Mutations in a nanobody designed against nucleoside 2-deoxyribosyltransferase

The starting design is a 126-residue nanobody modelled against nucleoside 2-deoxyribosyltransferase. All structures and binding outcomes here come from computation, not measurement. Residues are numbered sequentially along each chain, without an antibody numbering scheme.

Target: MSGFNFNDGSKKMIMVCGATTYDDPFGWQEDVSDEYPDYDFINPYQIGDDVDDPYDNPDEIMEPVVDKMKDVDGLLVSWQDDAFLVGAVVYMYEAFKRDIPIVIWYQGKRDKMQIPLSWMMHSYHSDRDTAIRVLLARLGDKSVLVDEI

Starting design: QVQLVESGGGLVQAGGSLRLSCAASGNIYDLSLMGWYRQTPGSQRELVATIVSGSRGGAGNTNYVDSVKGRFTISGDNAKNTVYLQMSSLKPEDTAVYYCNLADIDLGKLSIYNYWGQGTQVTVSS

The binder's CDR3 loop lies along the target's C-terminal stretch, with L110 and I112 pairing backbone to backbone with target V146 and E148. Binder L31 in CDR1 and V52 in CDR2 rest against target R138, while Y37 in the framework and N101 in CDR3 hydrogen bond to target K142. Other framework residues meet the target's N-terminal loop.

Round 1 changes L to I at position 107 and I to L at position 112, both in CDR3, and makes predicted binding stronger. Residue 107 loosens against target V134, only brushing it, H125 and R138. Residue 112 keeps its backbone bonds and its packing against target K142 and L145, and now also reaches D147. Binder L47 and A103 gain contacts with target F6 and K142, respectively. Leucine's branch, farther from the backbone, may fit better at 112, but neither mutation is tested alone. Both are carried forward.

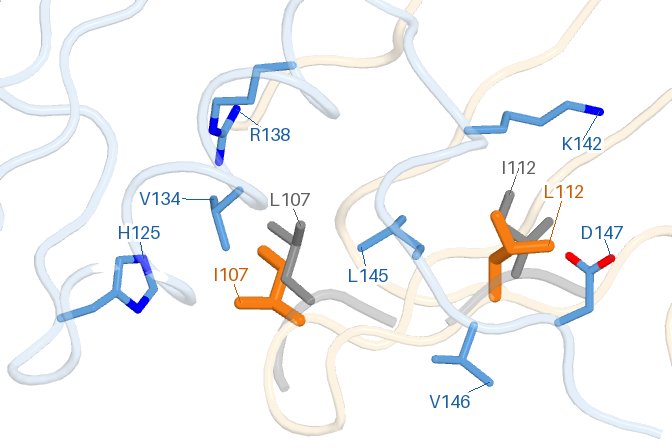
I to L at 112 and L to I at 107 near target V134, K142, L145 and D147, with old side chains gray, new ones orange and target residues blue. The close-ups each come from a single predicted structure, whose polar contacts are dashed; the discussion ignores those that don't recur across predictions.

Round 2 concerns S to P at position 55 in CDR2 and N to P at position 101. The pair badly hurts predicted binding and is dropped. S55 only grazes target H122 and R138, whereas N101 hydrogen bonds to K142. The variant has no reliable placement on the target. Proline cannot supply that side-chain bond and may distort either loop.

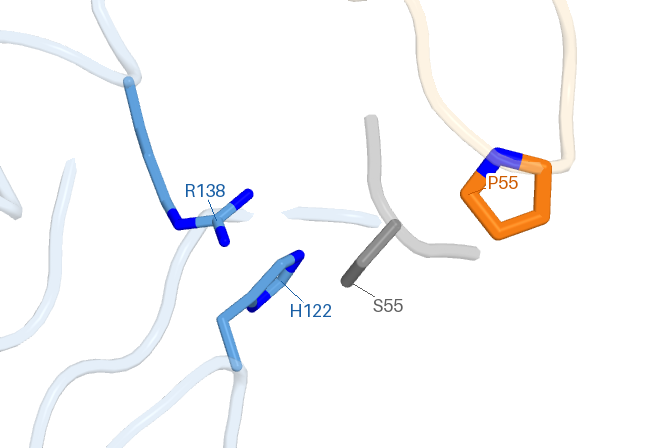
S to P at 55, overlaid on the earlier pose beside target H122 and R138.

When introduced in round 3, I to W at position 105 and L to Y at position 112 severely impair modelled binding. Both original CDR3 side chains pack against target L145, and the variant yields no convincing complex. Two aromatic rings may overcrowd this patch, so the aliphatic residues stay.

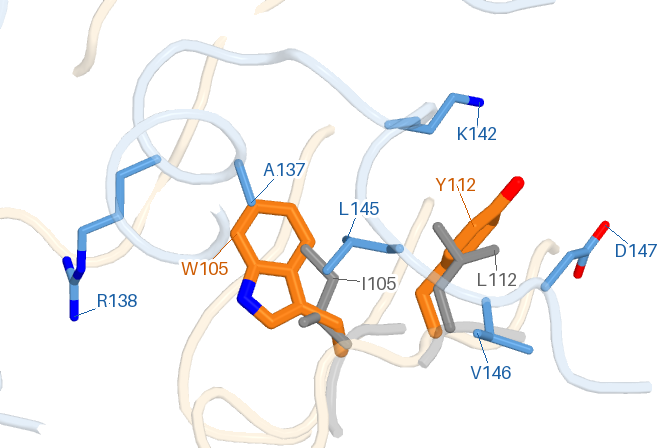
L to Y at 112 and I to W at 105 around target R138, K142, L145 and D147.

In round 4, S to A at position 55 leaves predicted binding about the same. Alanine still grazes target H122 and loses a faint contact with R138. The hydroxyl appears to contribute little at this stage, and serine is retained.

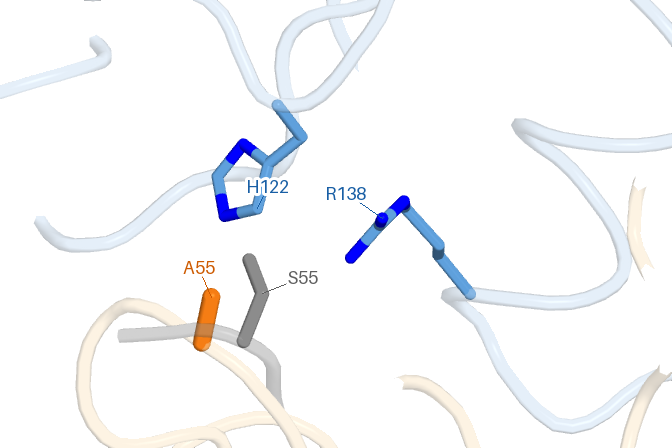
S to A at 55 beside target H122 and R138.

Round 5 turns to L to R at position 110 and Y to T at position 113, both in CDR3. Predicted binding suffers greatly, and neither is kept. L110 nestles among target T130, R133 and L145, and Y113 lies against E148. The variant cannot be placed with confidence. Arginine plausibly clashes with this site, bringing positive charge near target R133, although the threonine may contribute.

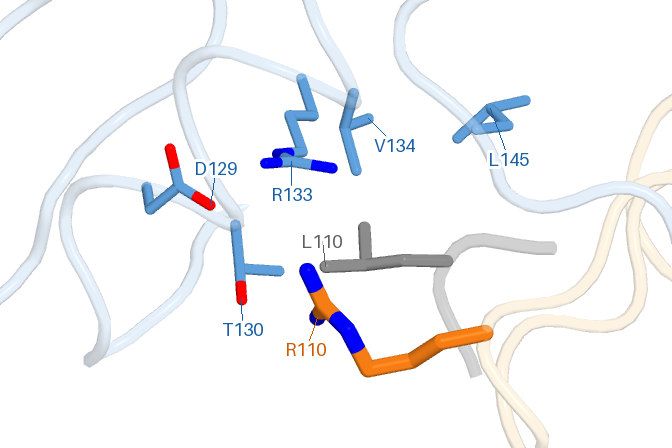
L to R at 110, overlaid on the earlier pose among target T130, R133, V134 and L145.

Introduced alone in round 6, L to I at position 33 improves computed binding. Both isomers of this CDR1 residue pack against target G140 and K142. Elsewhere, binder N61 and I107 settle against target L139 and V134, respectively, while binder N114 loses a hydrogen bond to K142. Isoleucine may subtly reseat the interface. It joins the best design so far.

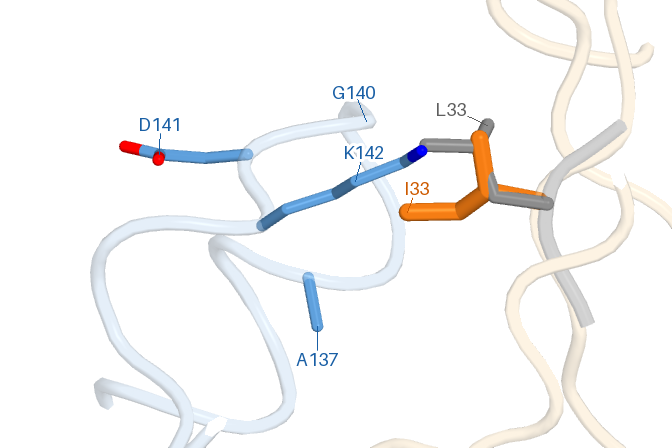
L to I at 33 beside target G140, D141 and K142.

Round 7 changes D to N at position 104 and Y to K at position 113, making predicted binding stronger. Neither residue at 104, in CDR3, holds a target contact, and lysine only skims target E148 and I149, where tyrosine packs. Binder S55 and S111 gain hydrogen bonds to target H122 and E148, respectively, although binder D106 comes near the like-charged E148. Both mutations make CDR3 less negative, which may suit the target's acidic tail. They are carried forward together.

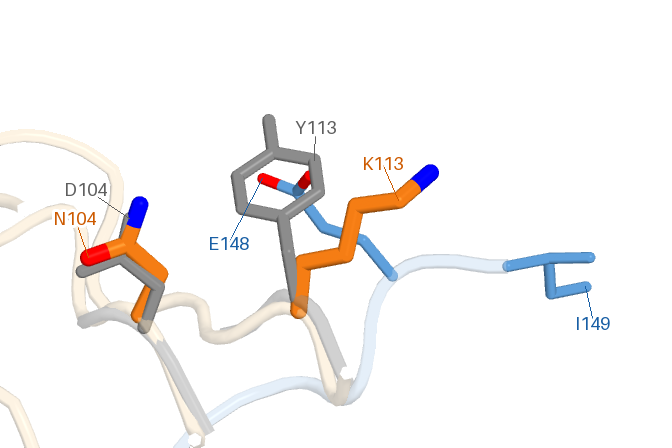
Y to K at 113 and D to N at 104, with target E148 and I149.

Round 8 concerns L to N at position 31, which sharply hurts predicted binding. Leucine packs against target R138, while asparagine hardly reaches it. Arginine has a long hydrocarbon stem, which a nonpolar side chain probably covers better than an amide does. Leucine stays.

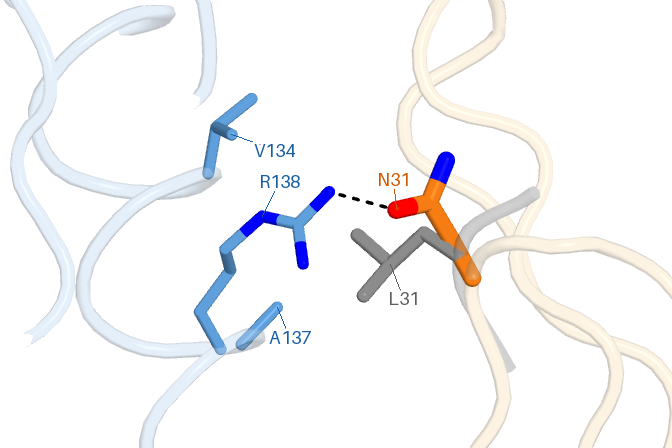
L to N at 31 beside target V134, A137 and R138.

When introduced in round 9, S to K at position 55 and N to D at position 114 impair modelled binding. Lysine loses serine's hydrogen bond to target H122 and finds no lasting partner. In CDR3, N114 hydrogen bonds to both target K142 and D147, whereas aspartate forms a salt bridge with the first but faces the second's negative charge. A neutral amide may better suit these opposite charges, though the lysine could also explain the loss. Both are discarded.

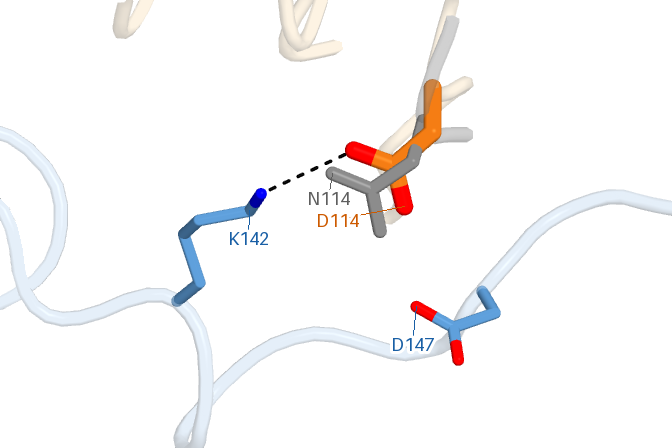
N to D at 114 with target K142 and D147.

In round 10, I to Y at position 105 and K to Y at position 109 make predicted binding much weaker. I105 rests on target L145, and K109, also in CDR3, lies at the edge of E148. No dependable binding arrangement emerges. Extra bulk at 105 or lost positive charge at 109 could be responsible, and neither is adopted.

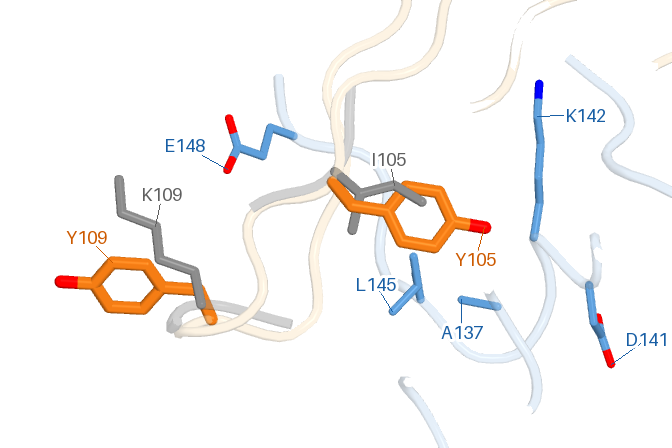
I to Y at 105 and K to Y at 109 near target K142, L145 and E148.

Round 11 examines L to Q at position 31 and S to H at position 111. The pair hurts predicted binding and is rejected. In CDR3, histidine preserves serine's packing against target V146 and E148 and its hydrogen bond to E148. Glutamine only brushes target A137 and R138, and binder V52 and N61 also lose their hold on R138. As in round 8, weaker contact with this arginine is a likely cause.

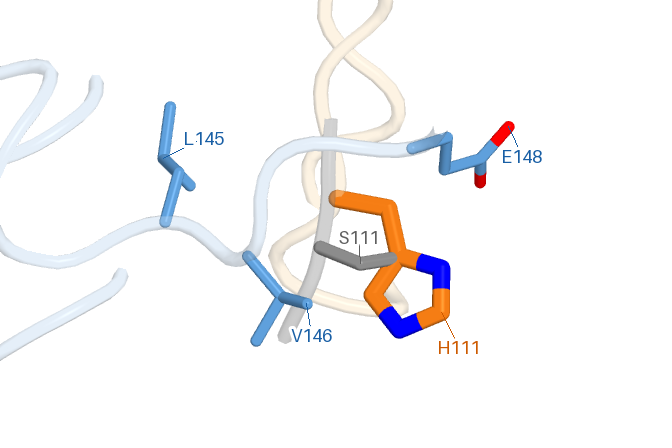
S to H at 111 beside target L145, V146 and E148.

Introduced together in round 12, S to G at position 55 and I to R at position 105 greatly impair computed binding. The variant's position on the target is unresolved. Glycine cannot make serine's side-chain bond to target H122, and arginine puts a charge where isoleucine meets target L145. Either could matter, and neither is kept.

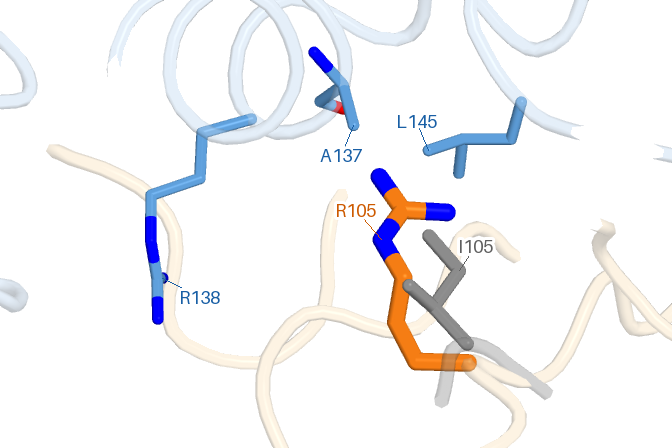
I to R at 105, overlaid on the earlier pose near target A137, R138 and L145.

In round 13, N to V at position 101 and L to G at position 110 make predicted binding far weaker. Valine cannot hydrogen bond to target K142 as asparagine does, and glycine removes the side chain lying among target T130, R133 and L145. With no credible complex to inspect, these explanations remain tentative. Both mutations are dropped.

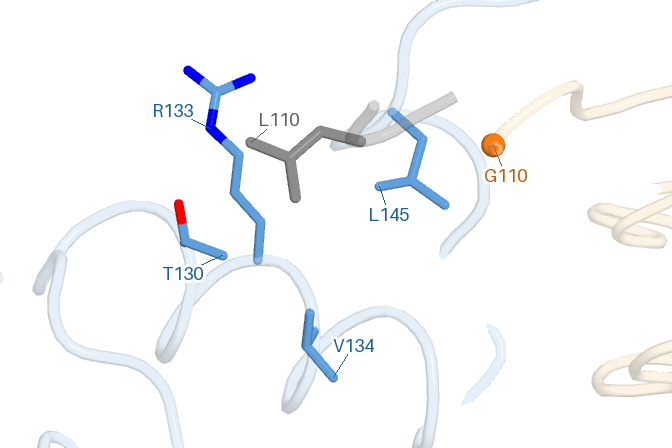
L to G at 110, overlaid on the earlier pose among target T130, R133, V134 and L145.

Round 14 concerns T to A at position 50 in CDR2 and L to T at position 112, which hurt predicted binding. Neither residue at 50 has a persistent target contact. Threonine at 112 keeps the backbone bonds and the contacts with target K142 and L145, and trades packing against D147 for a hydrogen bond. That bond may not repay the lost nonpolar surface, though an indirect effect from position 50 is possible. Neither is retained.

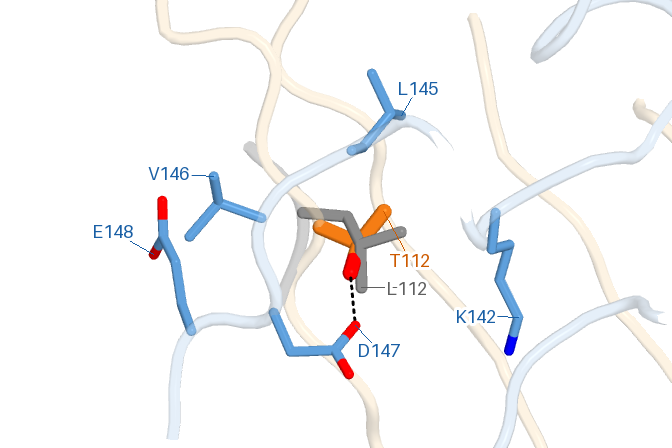
L to T at 112 among target K142, L145, V146, D147 and E148.

When introduced in round 15, T to L at position 50 and V to Y at position 52 severely impair modelled binding. Position 50 again makes no stable contact. Tyrosine abandons valine's partner, target R138, for F4, L139 and G140. Binder S55, N61 and N63 lose hydrogen bonds to target H122, R138 and K12, respectively. The added bulk may displace this side of the interface, and both mutations are discarded.

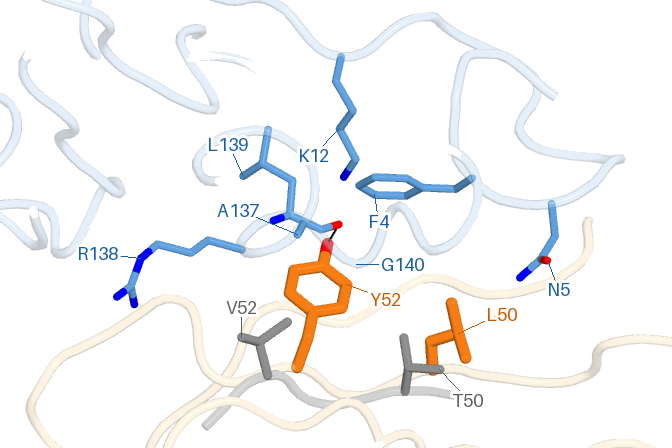
V to Y at 52 and T to L at 50 near target F4, R138, L139 and G140.

The best design overall comes from round 7 and carries I33, N104, I107, L112 and K113. It is predicted to bind far better than the start, with moderate confidence in the modelled interface.

Final design: QVQLVESGGGLVQAGGSLRLSCAASGNIYDLSIMGWYRQTPGSQRELVATIVSGSRGGAGNTNYVDSVKGRFTISGDNAKNTVYLQMSSLKPEDTAVYYCNLANIDIGKLSLKNYWGQGTQVTVSS

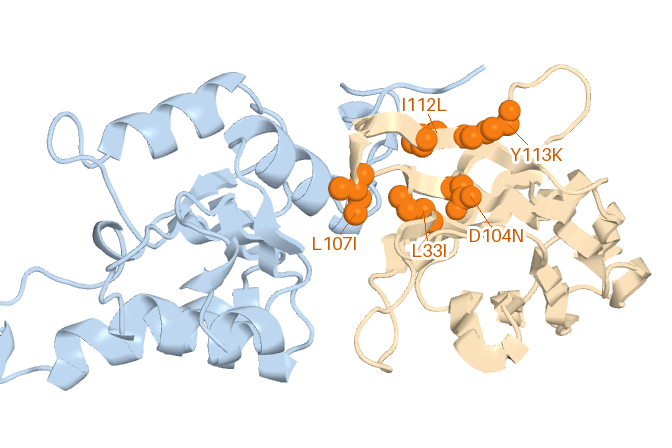
The final complex, with the target pale blue, the binder pale orange and side chains that differ from the start as orange spheres.

For this target, the predictions favor a CDR3 that pairs its backbone with target V146 and E148 and surrounds target L145 with aliphatic side chains: I105, L110 and L112. They favor nonpolar L31 and V52 against target R138, and isoleucine over leucine at 33. Target K142 is met by neutral hydrogen-bonding groups from binder Y37, N101 and N114, and a less negative CDR3 appears to suit the acidic tail. The predictions argue against amides at 31, aromatics at 52, 105 and 112, arginine at 105 or 110, small side chains at 110 or 112, and replacing N101. Apart from asparagine at 31, these cautions rest on paired mutations and are less certain for any single position.